# Designing a minibinder against an Actinomycetota DUF952 protein

The site on this DUF952 domain-containing protein from Actinomycetota posed a mixed chemical problem. A binder had to cover a hydrophobic helix face, accommodate nearby histidines and backbone polar groups, and lie against loops that mix small nonpolar residues with charged ones.

Target sequence: MTKILHLTETESWEAAQEAGVYRQSTRGATLAEVGYIHCSSEDQLPAVASFIYADYSGELVVLELDASAISAAGIEIRFEDGGTGELFPHFYGELQTEWVRATHRATMSDGTLSVPDINNLRGTTP

The starting design was a 64-residue, three-helix minibinder: QLTRREREFEAGYRSLERLARALGDPELIEKALERYEKLEEKTDDFDPFYALFNFAMEVIKEQQ

The two are predicted to dock like this:
Amino acid sequence: MTKILHLTETESWEAAQEAGVYRQSTRGATLAEVGYIHCSSEDQLPAVASFIYADYSGELVVLELDASAISAAGIEIRFEDGGTGELFPHFYGELQTEWVRATHRATMSDGTLSVPDINNLRGTTP
Amino acid sequence: QLTRREREFEAGYRSLERLARALGDPELIEKALERYEKLEEKTDDFDPFYALFNFAMEVIKEQQ
Repeated sequence: MTKILHLTETESWEAAQEAGVYRQSTRGATLAEVGYIHCSSEDQLPAVASFIYADYSGELVVLELDASAISAAGIEIRFEDGGTGELFPHFYGELQTEWVRATHRATMSDGTLSVPDINNLRGTTP
Repeated sequence: QLTRREREFEAGYRSLERLARALGDPELIEKALERYEKLEEKTDDFDPFYALFNFAMEVIKEQQ
């Protein structure tokens, strides 16, 4: 099963943990504005991070979604075309923080995603 | 009153601007938008955010 990941700002995730629910979609856009939360596979995340967060100097966090819990709750993750035939996962709903099975600290270094707890996102999992 | 599609484009465009600034490459915006507009002439069945992402990455790869 392909892991479904979401990269967000640590401050946003901390606010979500306090509220019990995450309602952002991507940097600067809410779930309500867009209609879904932008997600990525492990293979997609480094390039997406460079696009969204190239200039970001703060702390980021990678949220690893619990696909089993999400499916059991009846929430849909749709894989949709980004315009070139490559499909990206979209989470259609509010993300309950209990559906996040793991988090990993992340930062941007010279426009490149760094996830210290995972030396390489190409198949390494804690 | 923006539609969801327009909000997706705005989010993608803001990311494109940030990336172009971080790289010191203002031509990136123009080149990525040129590809976006060509796709839009053919179809609207795509996510504007990810289309801008994909085209930006294509332009960057071609410059290396």

All structures and outcomes described here came from computation, and none was measured in the laboratory. Each candidate was made from the best design so far, the incumbent, and compared with it.

## Helix 1 and the hydrophobic face

The binder change S15W sharply decreased predicted affinity. S15, on helix 1, had rested against target F51. The tryptophan variant could not be placed reliably, so its contacts are unknown. A reasonable inference is that the indole was too large for a spot where binder L16 and L19 also crowded around the same target ring.

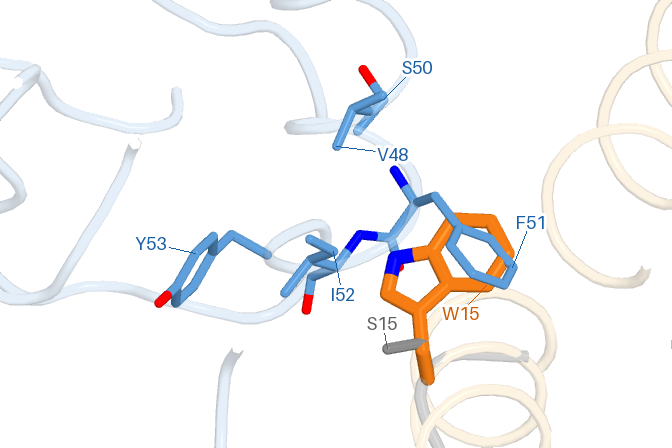
S15W is overlaid on the earlier design's pose near target V48, F51 and I52, with the old side chain gray, the new one orange and target residues blue. The close-ups each come from a single predicted structure, whose polar contacts are dashed; a bond that most other predictions lack is treated as absent in the text.

## Helix 3 and the start of helix 1

With Y50F, predicted affinity stayed about level. On binder helix 3, Y50 had hydrogen-bonded to target H38 and the C39 backbone while touching G82, F88 and H90. Phenylalanine gave up those bonds and sat against target H38, V48 and F88, which suggests that the hydroxyl brought little net benefit. The starting design remained the incumbent.

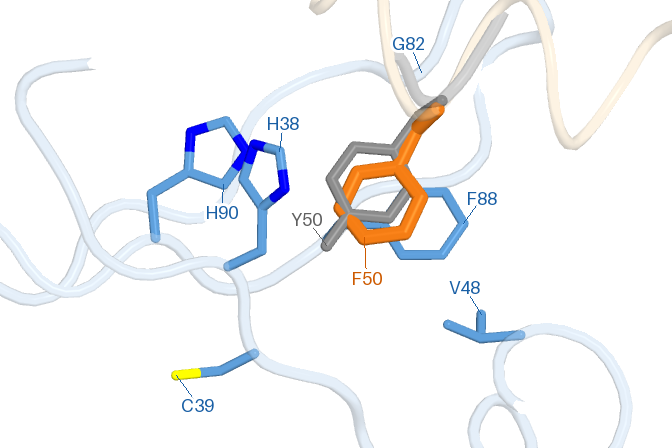
Y50F is shown among target H38, C39, V48, F88 and H90.

R4M increased predicted affinity, and this candidate became the incumbent. Both side chains, near the start of helix 1, lay against target V34 and G35, so the contacts alone do not explain the gain. Methionine may suit this small nonpolar patch because it covers it without bringing a charge partly out of water.

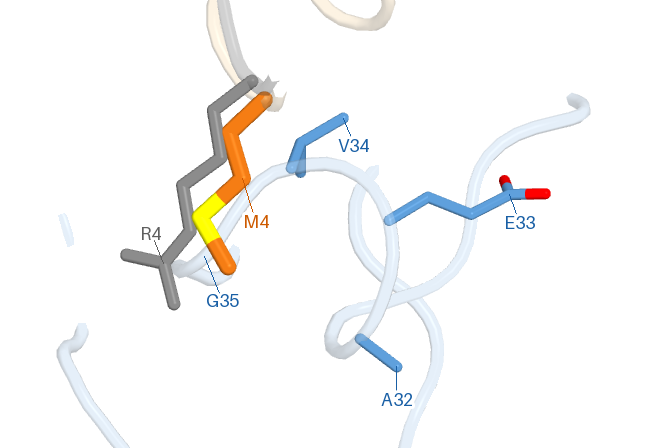
R4M is shown beside target E33, V34 and G35.

Adding a hydroxyl on helix 3 through F53Y made no appreciable difference to predicted affinity. Either ring contacted target A47, V48, F51 and F88, so the hydrophobic packing was preserved. The binder kept F53.

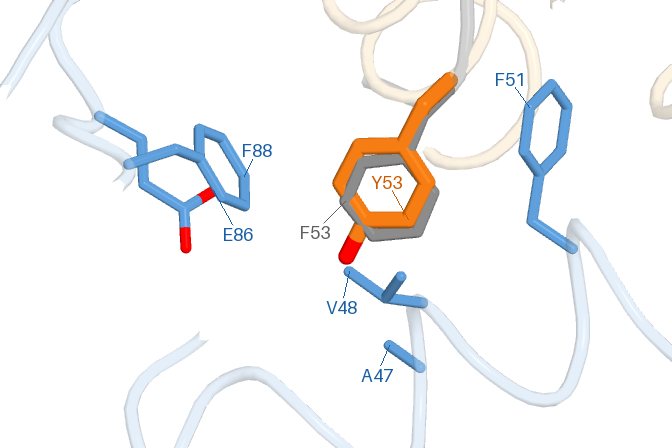
F53Y appears with target A47, V48, F51 and F88.

Y50F, now on the incumbent carrying M4, again left predicted affinity much as it was. The hydrogen bond to the target C39 backbone disappeared, while the ring kept target H38 and F88 and added V48 and H90. Extra packing may have offset the lost bond.

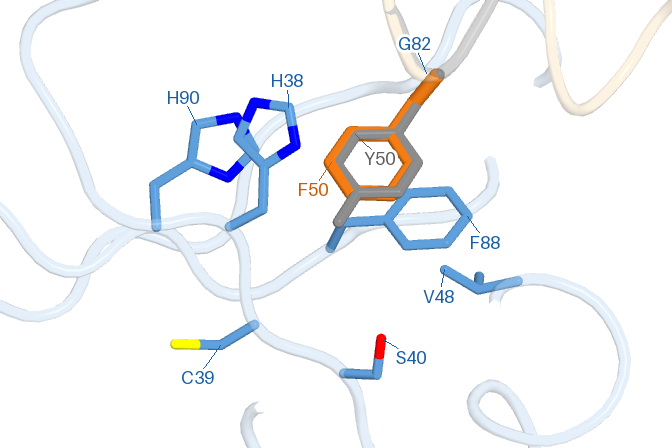
Y50F is drawn with target H38, C39, V48, F88 and H90.

The candidate Y50R also roughly matched the incumbent in predicted affinity. Arginine retained tyrosine's contacts with target H38 and F88 and its bond to the C39 backbone, and it added a hydrogen bond to H90. Its flat guanidinium group can both stack and donate hydrogen bonds, which may let it stand in for tyrosine. Y50 stayed in the binder.

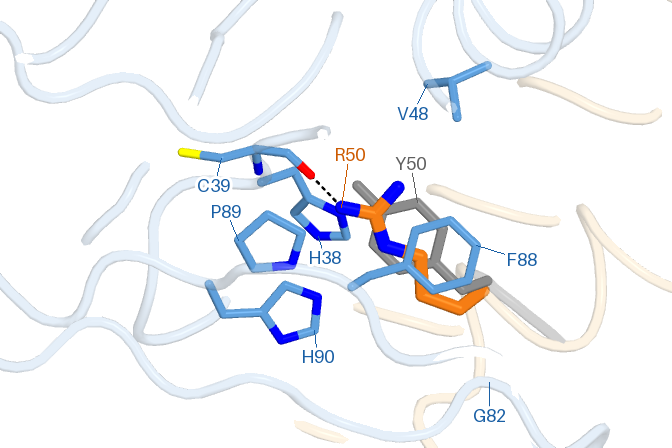
Y50R is shown near target H38, C39, F88 and H90.

## Along helix 1

Predicted affinity fell steeply with E8Y. Binder E8 had touched target V34 and hydrogen-bonded to Y36 and H38. Tyrosine still reached V34 and Y36 but made neither bond. Binder M4 also lost target V34 and G35, and binder D47 lost its backbone bond to target D81, suggesting that the bulky ring displaced neighboring parts of the interface.

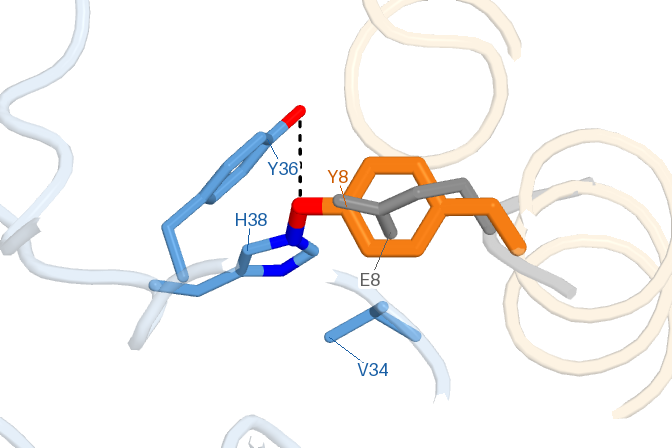
E8Y is pictured with target V34, Y36 and H38.

R18Y likewise caused a large decrease in predicted affinity. Binder R18 had lain against target R27 and D55, and tyrosine touched both while removing the like-charge pairing with R27. New contacts appeared, including a salt bridge from binder R21 to target D55, but binder M4 lost target G35 and binder E8 lost its packing against target V34 and Y36. The cost may have come from a shift along the helix, though the local contacts do not settle it.

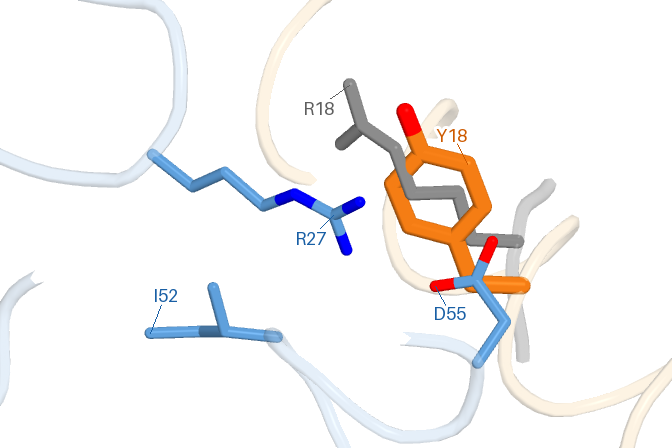
R18Y is shown with target R27, I52 and D55.

Farther along helix 1, A22V had little effect on predicted affinity and was not kept. Alanine had only grazed target A54, whereas valine contacted both A54 and D55. Additional surface at this edge of the site apparently counted for little.

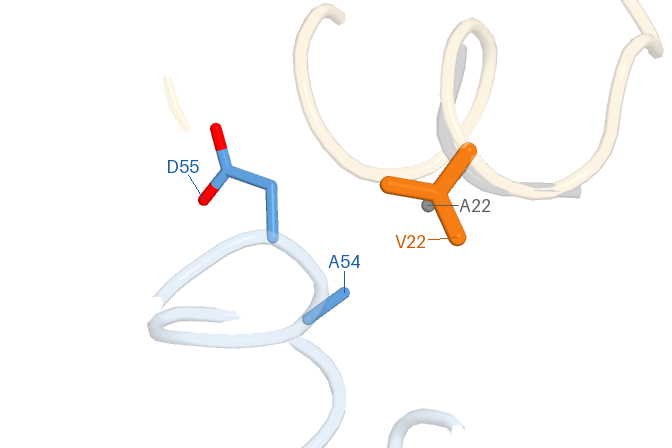
A22V appears next to target A54 and D55.

M4Y left predicted affinity essentially unchanged, so methionine stayed. The ring kept the contacts with target V34 and G35 and extended to E33. This fits the idea that the position favored an uncharged side chain without demanding a particular shape.

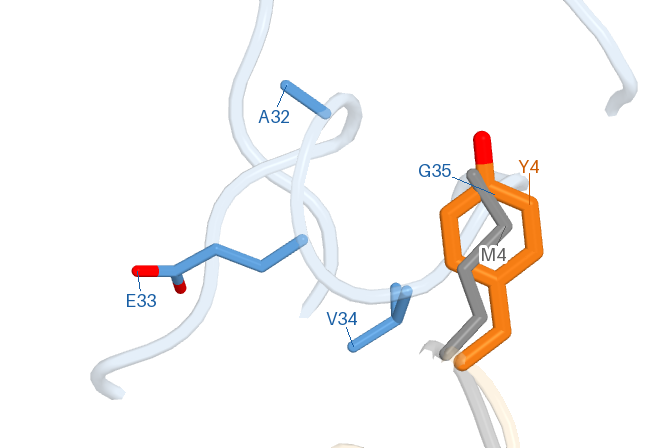
M4Y is drawn beside target A32, E33, V34 and G35.

## The hydrophobic patch and the surface around target Y36

Trimming the binder's ring with F53A decreased predicted affinity. Phenylalanine had spanned target A47, V48, F51 and F88, but alanine reached only F51, and binder M57 lost its own contact with that residue. The methyl group probably left much of the hydrophobic patch uncovered.

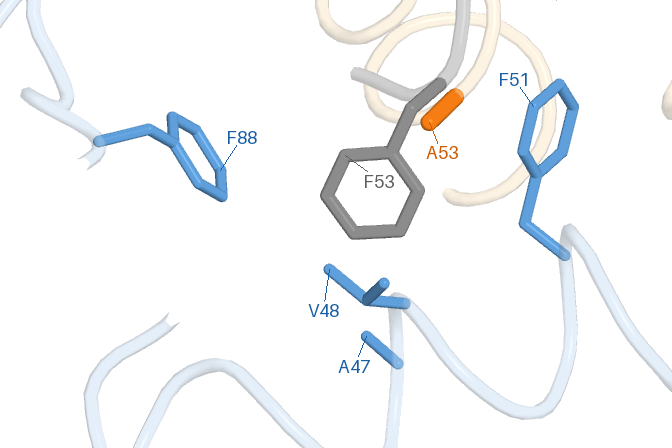
F53A is shown facing target A47, V48, F51 and F88.

E8V raised predicted affinity and joined M4 in the incumbent. Valine touched only target V34, giving up glutamate's hydrogen bonds to Y36 and H38. Meanwhile, binder D47 exchanged target H90 for H38 as a hydrogen-bond partner, binder Y50 bonded to target S40, and binder M4 lost target G35. Glutamate's bonds may not have repaid the cost of desolvating its charge, especially with another binder carboxylate available to the same partners.

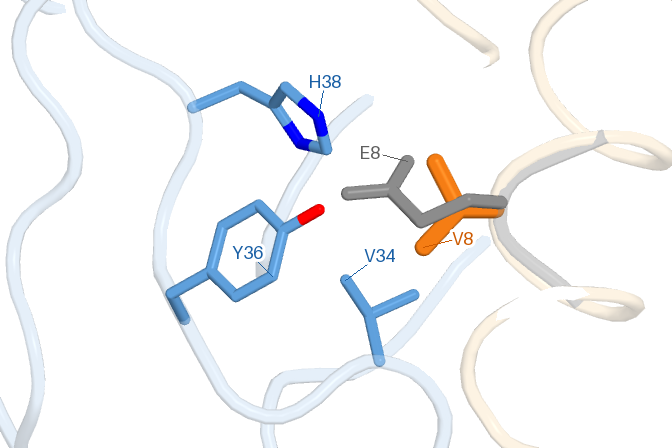
E8V is shown alongside target V34, Y36 and H38.

In the loop before binder helix 3, D47H lowered predicted affinity greatly. Aspartate had hydrogen-bonded to target Y36 and H38, touched H90 and made a backbone bond with D81. Histidine kept only Y36 as a partner, and binder L39 and F46 came away from target G83. The short carboxylate seems to have helped seat the whole loop.

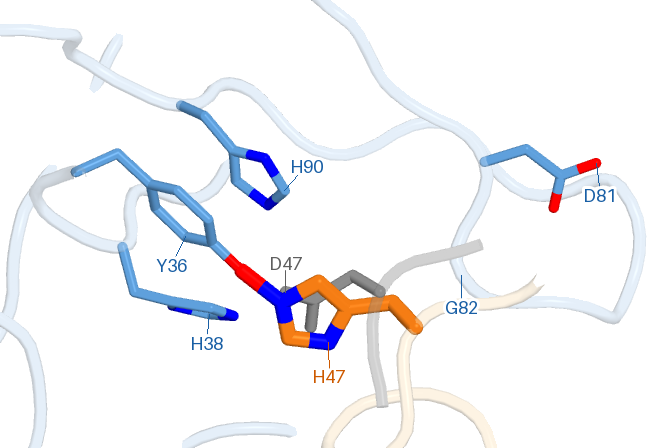
D47H is pictured among target Y36, H38, D81 and H90.

A large drop in predicted affinity followed F53R. Arginine still touched target A47, V48 and F51 and formed a salt bridge with E86, but it lost phenylalanine's contact with F88. The ion pair probably could not compensate for putting a charged side chain on a hydrophobic surface.

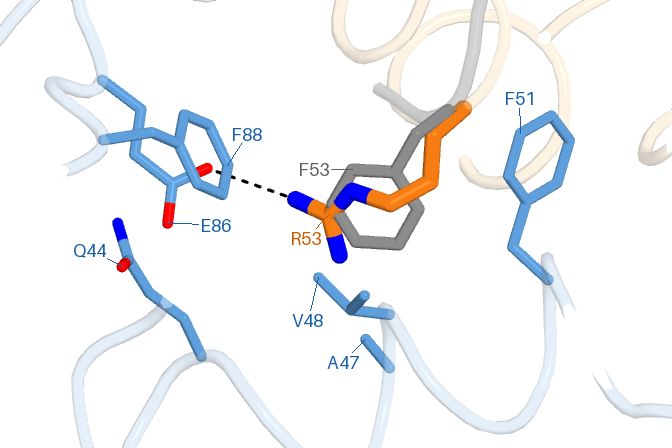
F53R is drawn with target A47, V48, F51, E86 and F88.

V8T increased predicted affinity, and threonine was carried forward. Like valine, it contacted target V34, while binder D47 gained packing against target H38. No new hydrogen bond accounted for the gain. Threonine keeps valine's compact, branched shape, and its hydroxyl may be more comfortable beside a polar region.

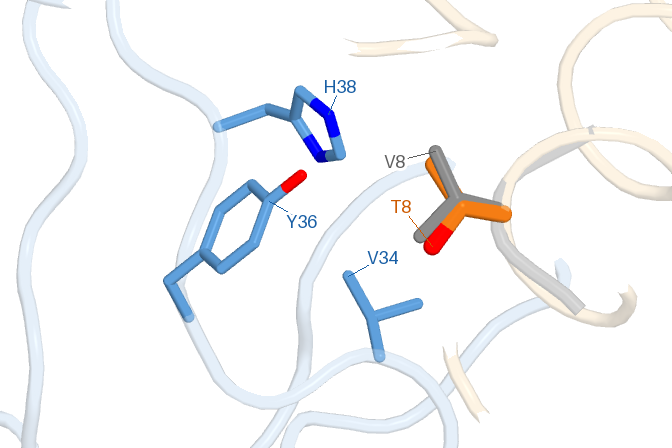
V8T appears near target V34, Y36 and H38.

## The binder loop and helix 3

On the incumbent carrying T8, D47H again decreased predicted affinity sharply. Histidine hydrogen-bonded to target Y36 and E80 and touched H90, but aspartate's bonds to H38 and the D81 backbone were gone. Binder F46 lost target G83, and binder N54 lost its bond to the target G82 backbone. In both backgrounds, the larger side chain appeared to loosen the fit against this glycine-rich target loop.

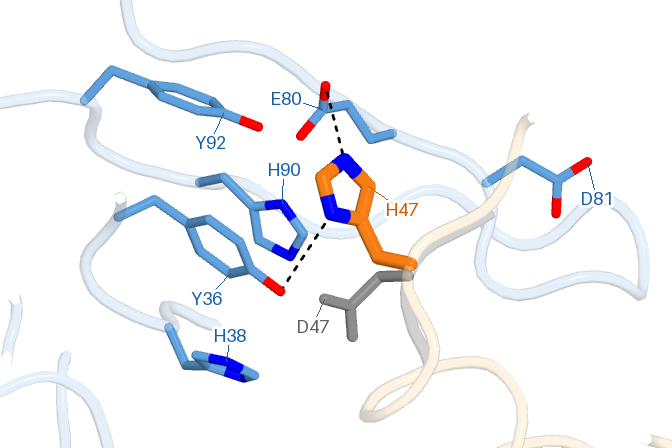
D47H is shown with target Y36, H38, E80, D81 and H90.

Predicted affinity hardly moved when Y50F was made in this background. The ring retained target H38, V48 and F88 and picked up H90 while losing the bond to the C39 backbone. The hydroxyl once more looked dispensable, and the incumbent stood.

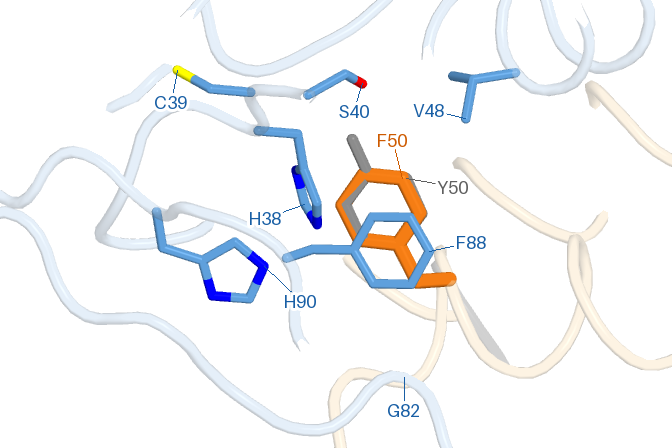
Y50F is pictured beside target H38, C39, V48, F88 and H90.

F53Y on the same incumbent was neutral for predicted affinity and was not adopted. Tyrosine covered target A47, V48, F51 and F88 just as phenylalanine had, consistent with the ring doing the work.

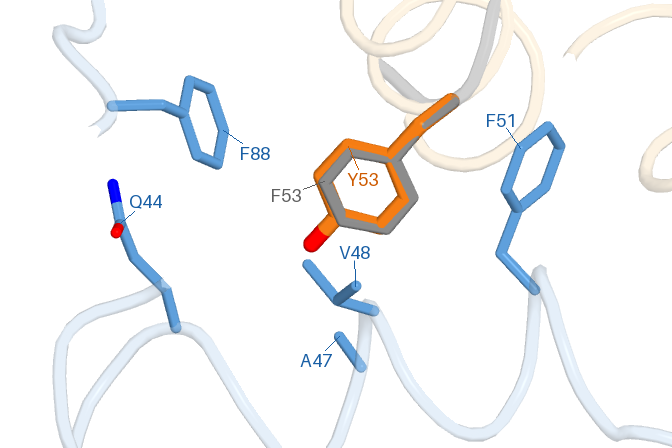
F53Y is shown with target Q44, A47, V48, F51 and F88.

## The whole interface

The best design overall carried R4M/E8T, and its predicted affinity was far higher than that of the start.

Final sequence: QLTMRERTFEAGYRSLERLARALGDPELIEKALERYEKLEEKTDDFDPFYALFNFAMEVIKEQQ

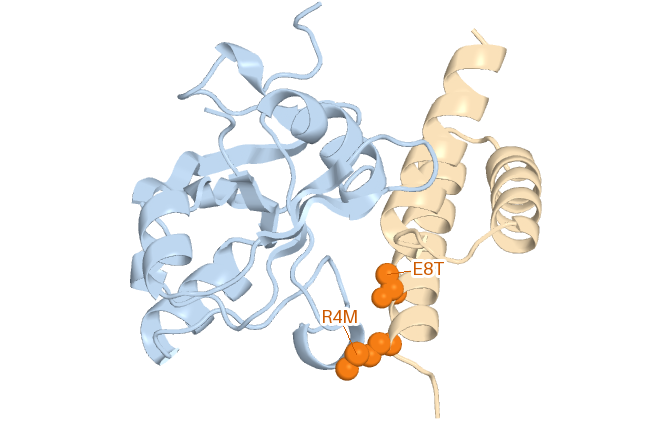
The final complex is shown with the target pale blue, the binder pale orange and the side chains changed by R4M/E8T as orange spheres.

The predictions favored a binder that covers the target's hydrophobic face and holds a loop close to the neighboring polar groups. Binder position 53 did best with an aromatic ring, phenylalanine or tyrosine, across target A47, V48, F51 and F88. Position 47 favored aspartate, bonded to target Y36 and H38, with its backbone paired to D81. Near target V34, the preference was for an uncharged residue such as methionine or tyrosine at binder position 4 and a small branched one at position 8, with threonine ahead of valine. Binder position 50 accepted tyrosine, phenylalanine or arginine, and position 22 accepted alanine or valine.

On the binder, the predictions disfavored bulky rings at positions 8 and 15, tyrosine in place of R18, histidine at 47, and alanine or arginine at 53. An added hydrogen bond or salt bridge was a poor guide on its own, and matching a side chain's size and polarity to the local surface appeared to matter more.